Biochemist: The target is the Lsr2 protein from Actinomycetes, or possibly one domain of it: MIVQLSADSAHVAEPDDCARLHVTTSLPADAVDGALRGAGIGRLDAEDALLDLEVLRTRARAGAREPDWDEKWTKMIDYARSKGWVTPDDGAVRAHVEYGADR

The starting binder is a nanobody: EVQLLESGGGEVQPGGSLRLSCAASGSSFSLYDSSWYRQAPGKQREWVSTITNNGNTEYAESVKGRFTISRDNAKNTLYLQMSSLRAEDTAVYYCARERPDNYSEDGAYAYWGQGTLVTVKP

A model of the two together, with the target as the first chain:
Amino acid sequence: MIVQLSADSAHVAEPDDCARLHVTTSLPADAVDGALRGAGIGRLDAEDALLDLEVLRTRARAGAREPDWDEKWTKMIDYARSKGWVTPDDGAVRAHVEYGADR
Amino acid sequence: EVQLLESGGGEVQPGGSLRLSCAASGSSFSLYDSSWYRQAPGKQREWVSTITNNGNTEYAESVKGRFTISRDNAKNTLYLQMSSLRAEDTAVYYCARERPDNYSEDGAYAYWGQGTLVTVKP
């Protein structure tokens, strides 16, 4: 799944793809933290996004079509946890931010 | 963008040794899992070894005790030390690194090199 970040919104594209997760944006790096917080989906930590797990799950689930999506979601987050990419309170997951998504 | 370039392949006698190298440009090995795979003629590509981002190593049963995976994070280089080589080890060896957007154990979104040929003479 891809979190498409604009100045005032965050859209979860490809929600059925639980094998990938990243943020795409055409925003400059200094605008990303404000946009994540303003969209209510997370915050920036250094160069990576920290995405609120319940918000991400809810938005991805709304667009998901596969009947086994919940199992695939759980596997994705379990993988992220095994890599240390989930915050200690299980509240957020780390995701790479790709700049220049329209390139 | 990450580019991976393997080297160190060649011809070797049975029981011989080779050291494969994989140089990465653009991004560090230290944050992601890195692996060696191989593909013999007419066969499917098979997993050989992984070094995790935490430094843990894993090996396919067919290579345990003969092959050693390592990395040098300062040089951004992955290694495979191969010893006690057999004819069955003849293959193209591929370096692979986990993509930053990869959230699957299957490694479906890894960067791949072009491969280096290892030939163990009969």
């Amino acid at each position: 799944m891809i979190v498409q970040l604009s100045a005032d919104s965050a859209h979860v594209a490809e929600p059925d793809d639980c094998a990938r997760l990243h943020v795409t944006t055409s925003l400059p790096a200094d605008a990303v933290d404000g946009a994540l917080r303003g969209a209510g989906i997370g915050r920036l930590d250094a160069e990576d996004a920290l995405l609120d797990l319940e918000v991400l799950r809810t938005r991805a689930r709304a667009g998901a079509r596969e009947p086994d999506w919940d199992e695939k979601w759980t596997k994705m987050i379990d993988y992220a946890r095994s890599k240390g990419w989930v915050t200690p309170d299980d509240g957020a997951v780390r995701a790479h931010v790709e700049y220049g998504a329209d390139r | 963008e990450v580019q991976l370039l393997e080297s160190g392949g060649g011809e070797v006698q049975p029981g011989g040794s080779l050291r494969l190298s994989c140089a990465a440009s653009g991004s560090s090995f230290s944050l992601y899992d890195s692996s060696w795979y191989r593909q013999a003629p007419g066969k499917q590509r098979e997993w050989v070894s992984t070094i995790t981002n935490n430094g843990n190593t894993e090996y396919a049963e067919s290579v345990k005790g003969r092959f050693t995976i390592s990395r040098d994070n300062a040089k951004n280089t992955l290694y495979l030390q191969m010893s006690s080589l057999r004819a069955e080890d003849t293959a193209v060896y591929y370096c692979a690194r986990e993509r930053p957007d990869n959230y699957s154990e299957d490694g479906a979104y890894a960067y791949w090199g072009q491969g280096t040929l290892v030939t163990v003479k009969p």

Where do they meet?

Structural biologist: The binder's CDR3 loop lies across the target's helical residues Met76, Tyr79, Ala80 and Lys83, its strand residues Leu21 and His96, and its loop residues Ala19, Arg20 and Trp85. Numbering runs sequentially along each chain. All structures and outcomes here are computed, and none is measured.

Biochemist: What does asparagine in place of the binder's Ser104, in CDR3, do?

Structural biologist: It scores about level with the start, which remains our baseline. Serine rests against target Ala19, whereas asparagine only grazes Ala19 and Tyr79. The binder also shifts, and contacts gained elsewhere may offset those lost.

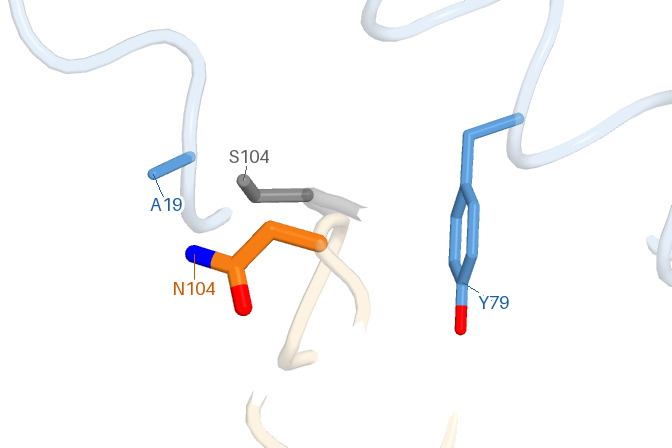
Asparagine (orange) in place of Ser104 (gray), with target Ala19 and Tyr79 (blue). Throughout, dashed lines are the polar contacts of just the one model drawn; the description keeps to bonds found in a majority of the models.

Biochemist: And tryptophan in place of Tyr109, further along CDR3?

Structural biologist: The calculation has no real preference. Tryptophan keeps the packing against target Arg20 but gives up the Ala19 contact and a hydrogen bond to Asp17, suggesting that both are dispensable.

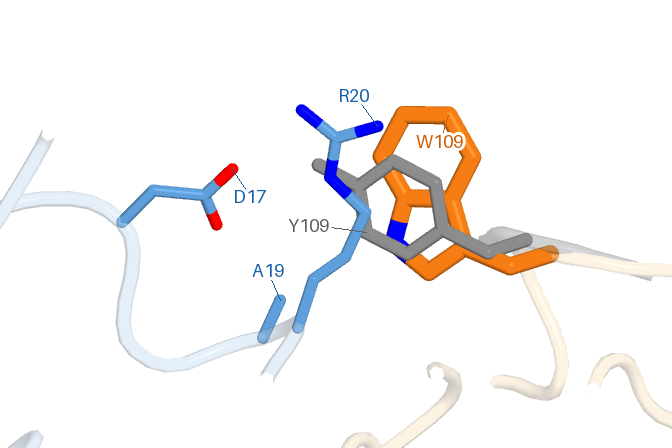
Tryptophan in place of Tyr109, with target Asp17, Ala19 and Arg20.

Biochemist: What about tryptophan in place of Asp33 in CDR1, with tyrosine in place of Glu105 in CDR3?

Structural biologist: That pair is predicted to destabilize the complex. In the baseline, Asp33 forms a salt bridge with target Lys83, and Glu105 leans on target Tyr79. The candidate cannot be placed reliably, so crowding by either ring is only a guess.

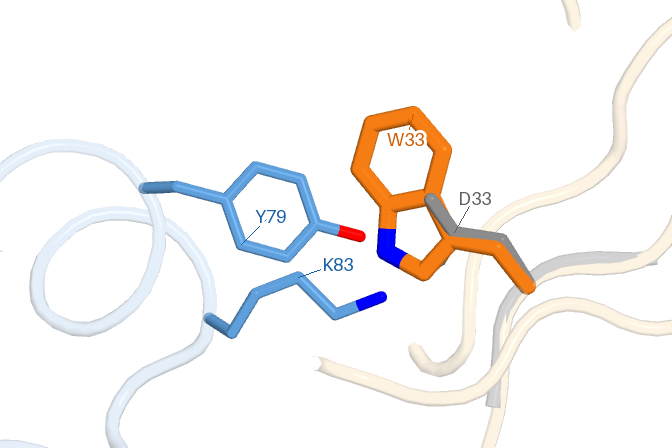
Tryptophan in place of Asp33, overlaid on the baseline pose, with target Tyr79 and Lys83.

Biochemist: Aspartate in place of Glu105, alone?

Structural biologist: The score hardly moves. The shorter acid still reaches target Tyr79, so the extra length seems unnecessary. Binder Asn53 also picks up a contact with target Lys83.

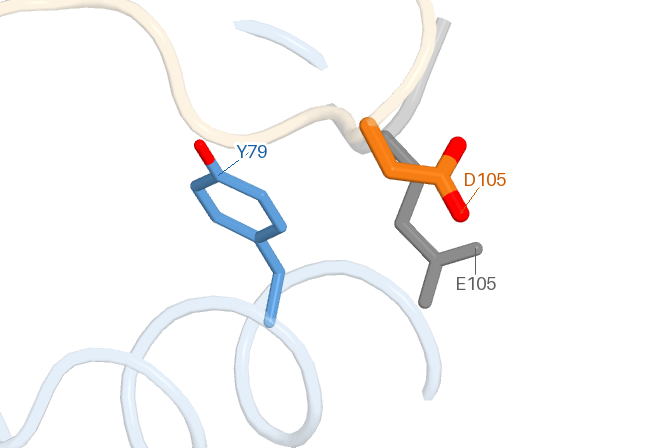
Aspartate in place of Glu105, with target Tyr79.

Biochemist: How about leucine in place of Pro100 and valine in place of Ser104?

Structural biologist: This candidate is inferior by the score. The original CDR3 residues touch target His96 and Ala19, respectively, but the new arrangement is uncertain. Losing proline's rigidity might loosen the loop, though either swap could be responsible.

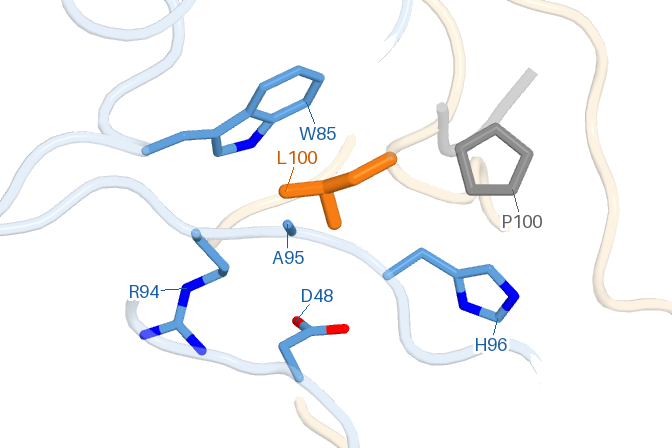
Leucine in place of Pro100, with target Trp85, Arg94, Ala95 and His96.

Biochemist: And isoleucine in place of Tyr103?

Structural biologist: It is disfavored by the calculation. This CDR3 tyrosine nestles among target Leu21, Met76, Ala80 and Trp85. Its hydroxyl bonds to the target backbone at Arg94, and its own backbone pairs with that of Ala19. Isoleucine yields no dependable pose; without other changes, a short branched chain probably cannot substitute for the ring.

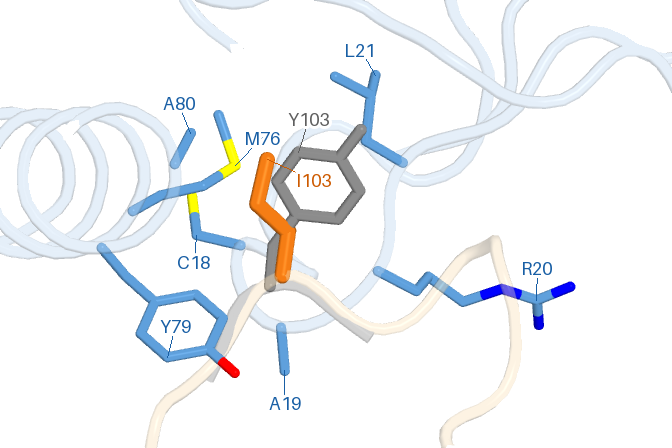
Isoleucine in place of Tyr103, with target Ala19, Leu21, Met76 and Ala80.

Biochemist: What happens with proline in place of Glu98, early in CDR3?

Structural biologist: It is predicted to destabilize the complex greatly. Glutamate makes a salt bridge to target Lys83 and a hydrogen bond to Tyr79. Proline's side chain can do neither and may distort the loop, though there is no trustworthy structure to separate those effects.

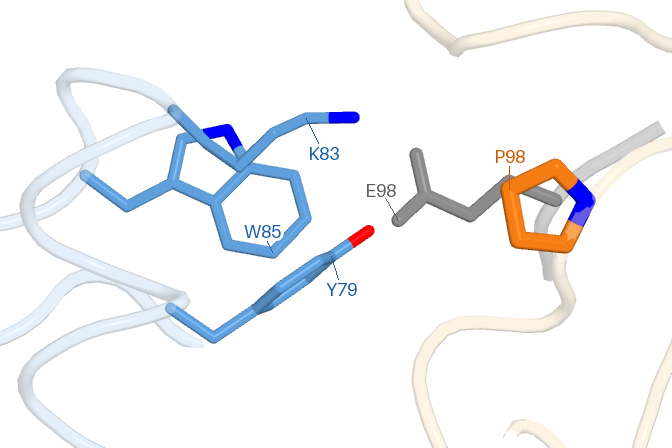
Proline in place of Glu98, overlaid on the baseline pose, with target Tyr79, Lys83 and Trp85.

Biochemist: And lysine in place of Asp33?

Structural biologist: The result is roughly a tie. The salt bridge disappears, and lysine merely brushes target Tyr79 and Lys83. Meanwhile, binder Asn53 and Asp101 gain contacts with target Lys83 and Arg20, respectively. This particular bridge appears replaceable.

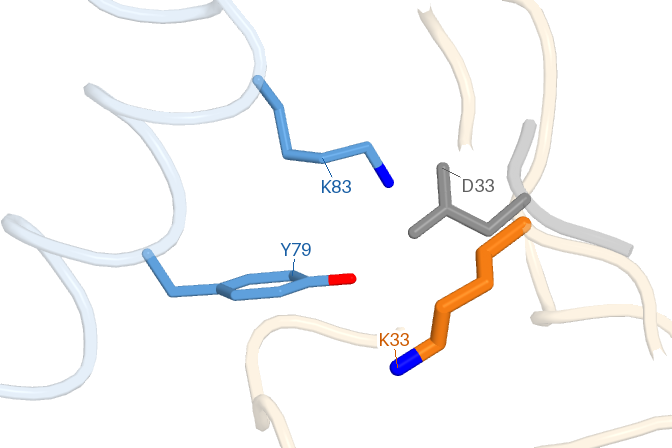
Lysine in place of Asp33, with target Tyr79 and Lys83.

Biochemist: What of tryptophan in place of Tyr32 in CDR1, with arginine in place of Tyr103?

Structural biologist: The calculation strongly disfavors them. Tyr32 only skims target Trp85, while Tyr103 fills the hydrophobic pocket. Putting a charge there could be costly, but no convincing pose emerges, and neither swap is isolated.

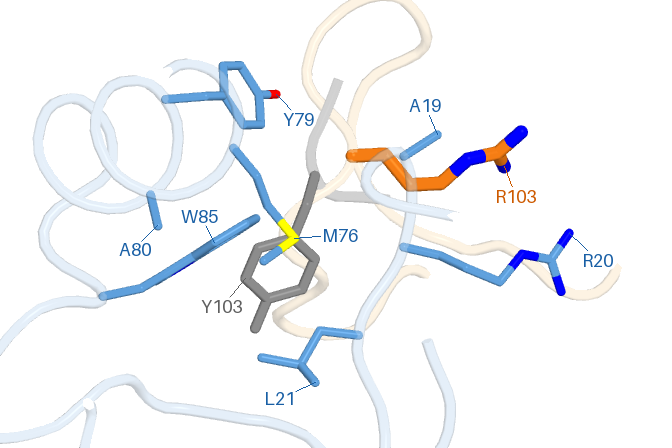
Arginine in place of Tyr103, with target Leu21, Met76, Ala80 and Trp85.

Biochemist: Alanine in place of Tyr109?

Structural biologist: Predicted stability is essentially unchanged. The contacts with target Asp17, Ala19 and Arg20 vanish, while binder Val2 and Ser27 reach target Glu47, and binder Tyr32 bonds to target Asp48. Position 109 seems to tolerate both small and large residues.

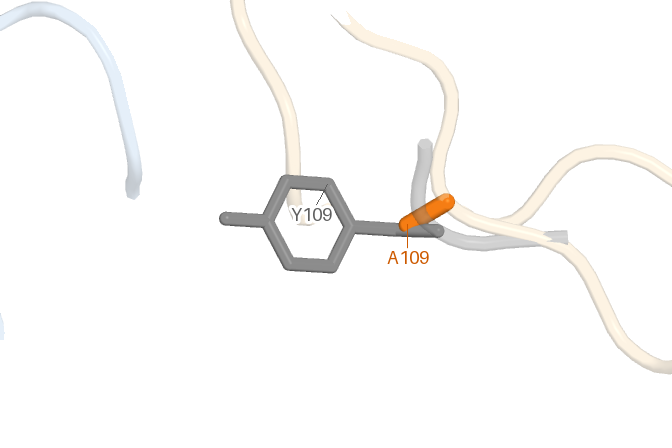
Alanine in place of Tyr109, with the old binder overlaid on the new pose.

Biochemist: Consider isoleucine in place of Asp101 with aspartate in place of Tyr103.

Structural biologist: They come out about even, so the start is still the baseline. Asp103 gives up the pocket but keeps its backbone bond to target Ala19. Position 101 trades its backbone bond to target Leu21 and its His22 contact for packing against Arg20, Leu21 and Trp85. In the shifted pose, isoleucine may partly make up for the missing ring.

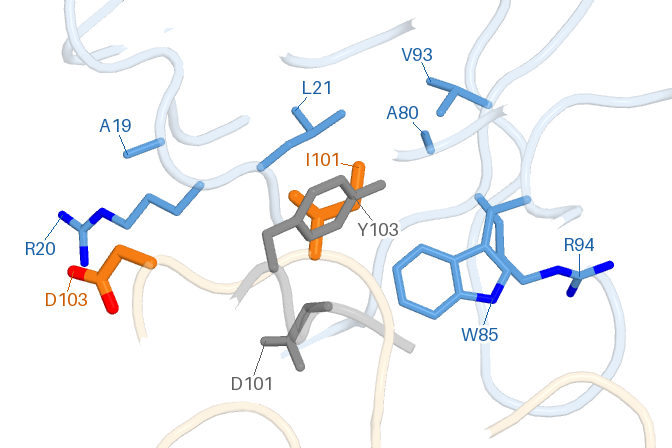
Isoleucine in place of Asp101 and aspartate in place of Tyr103, with the old binder overlaid on the new pose, beside target Ala19, Arg20, Leu21 and Trp85.

Biochemist: And phenylalanine in place of Tyr103?

Structural biologist: This swap is predicted to stabilize the complex and enters the baseline. The ring keeps its pocket contacts and adds target Val93, while the bond to Arg94 goes with the hydroxyl. A wholly nonpolar ring plausibly suits these greasy neighbors better. The binder also shifts, bringing Val2 and Ser27 to target Glu47 and Tyr32 to target Asp48, while losses include Glu98's bond to target Tyr79.

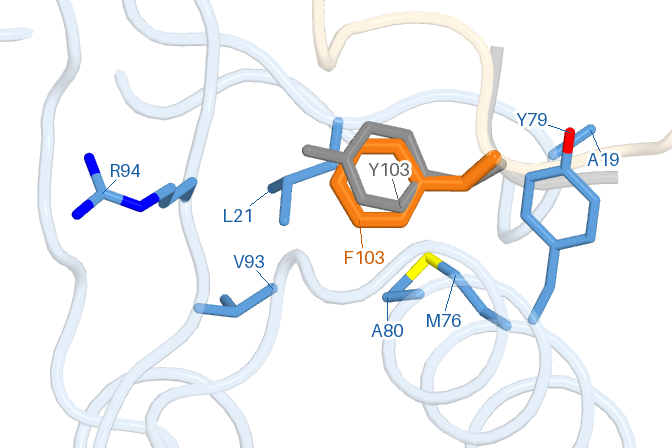
Phenylalanine in place of Tyr103, with target Leu21, Met76, Ala80, Val93 and Arg94.

Biochemist: What does asparagine in place of Ser28, in CDR1, do?

Structural biologist: It is superior by the score and is carried forward. Serine has no lasting contact, whereas asparagine hydrogen-bonds to target Asp48 and the backbone of Asp45, and its own backbone bonds to Glu47. The longer amide seems well matched to this acidic patch. Binder Ser27 loses its side-chain bond to target Glu47, but Tyr32 settles against target Asp48.

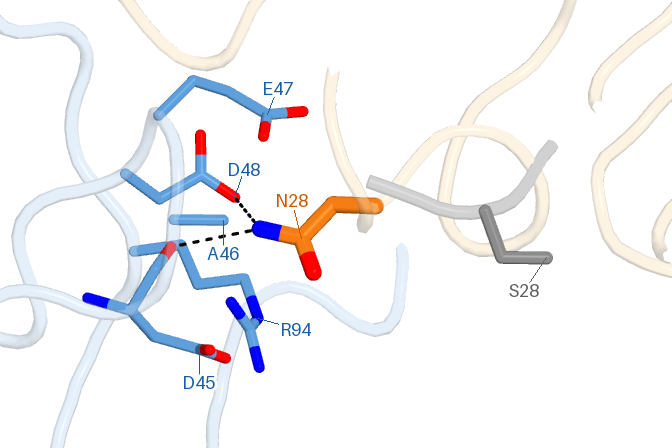
Asparagine in place of Ser28, with target Asp45, Glu47 and Asp48.

Biochemist: How about glutamine in place of Pro100 and histidine in place of Tyr111, both in CDR3?

Structural biologist: By the score, that candidate is far inferior, and the baseline stands. Glutamine gains a hydrogen bond to target Asp48 but loses proline's contact with Arg94 and backbone pairing with His96. Tyr111 packs against and bonds to target His96, which the new histidine scarcely reaches. Both swaps erode contact with His96, a possible cause, though their shares are unknown.

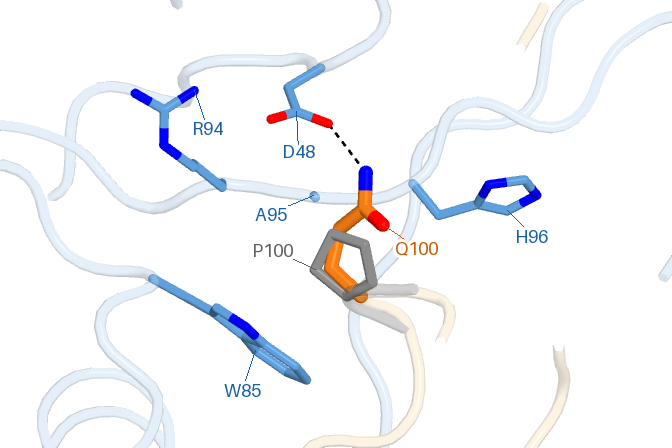
Glutamine in place of Pro100, with target Asp48, Trp85, Arg94 and His96.

Biochemist: And glutamate in place of Asp101, with asparagine in place of Ser104?

Structural biologist: The calculation favors the pair, and both join the baseline. Glu101 keeps the backbone bond to target Leu21, adding a salt bridge with Arg20 and packing against His22. Asn104 rests on target Ala19, as serine does. The longer acid is the likelier contributor, since Asn104 alone is neutral, but that comparison uses a different baseline.

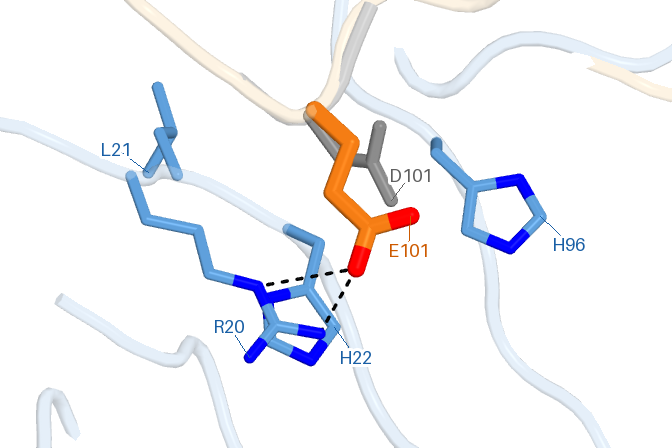
Glutamate in place of Asp101, with target Arg20, Leu21, His22 and His96.

Biochemist: What about arginine in place of Ser27 in CDR1, with glycine in place of Asn102 in CDR3?

Structural biologist: Together they are predicted to stabilize the complex, and both are kept. Arg27 retains serine's backbone bond to target Glu47 and adds packing against Ala46. Position 102 stays at the fringe of target Ala19, Tyr79 and Trp85. Positive charge may suit the acidic patch, or glycine may ease the loop's turn, but neither can be credited alone.

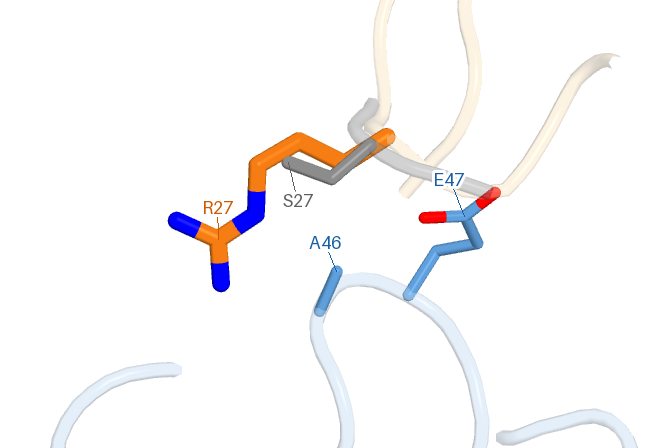
Arginine in place of Ser27, with target Ala46 and Glu47.

Biochemist: Which candidate ranks highest overall?

Structural biologist: The one carrying Arg27, Asn28, Glu101, Gly102, Phe103 and Asn104, which is far superior to the start by the score and has a confidently predicted interface: EVQLLESGGGEVQPGGSLRLSCAASGRNFSLYDSSWYRQAPGKQREWVSTITNNGNTEYAESVKGRFTISRDNAKNTLYLQMSSLRAEDTAVYYCARERPEGFNEDGAYAYWGQGTLVTVKP

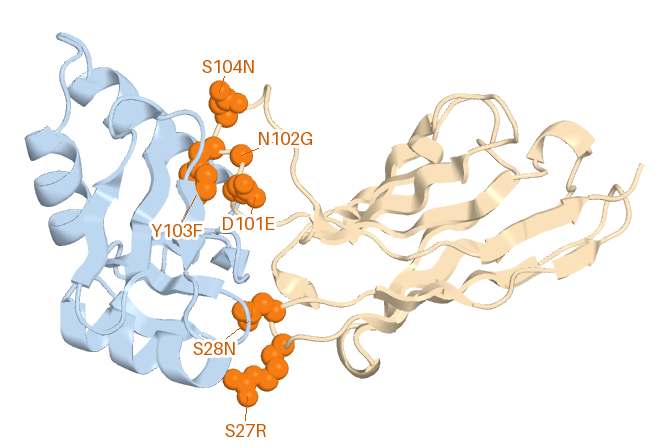
The final complex, with the target pale blue, the binder pale orange and side chains that differ from the start as orange spheres.

Biochemist: So what does this target want from a binder?

Structural biologist: The predictions favor a nonpolar aromatic ring at binder position 103, among target Leu21, Met76, Ala80, Trp85 and Val93. Around it, they favor glutamates at 98 and probably 101, facing target Lys83 and Arg20, with Pro100 and Tyr111 retained beside target His96. In CDR1, they favor an amide at 28 for the target's acidic patch from Asp45 to Asp48, while Arg27 is supported only together with CDR3's Gly102.

Binder positions 33, 104, 105 and 109 tolerate some change. The swaps to avoid are proline at 98 and isoleucine alone at 103, along with the disfavored pairs: those that remove Pro100, put large rings at both 33 and 105, or combine Trp32 with Arg103.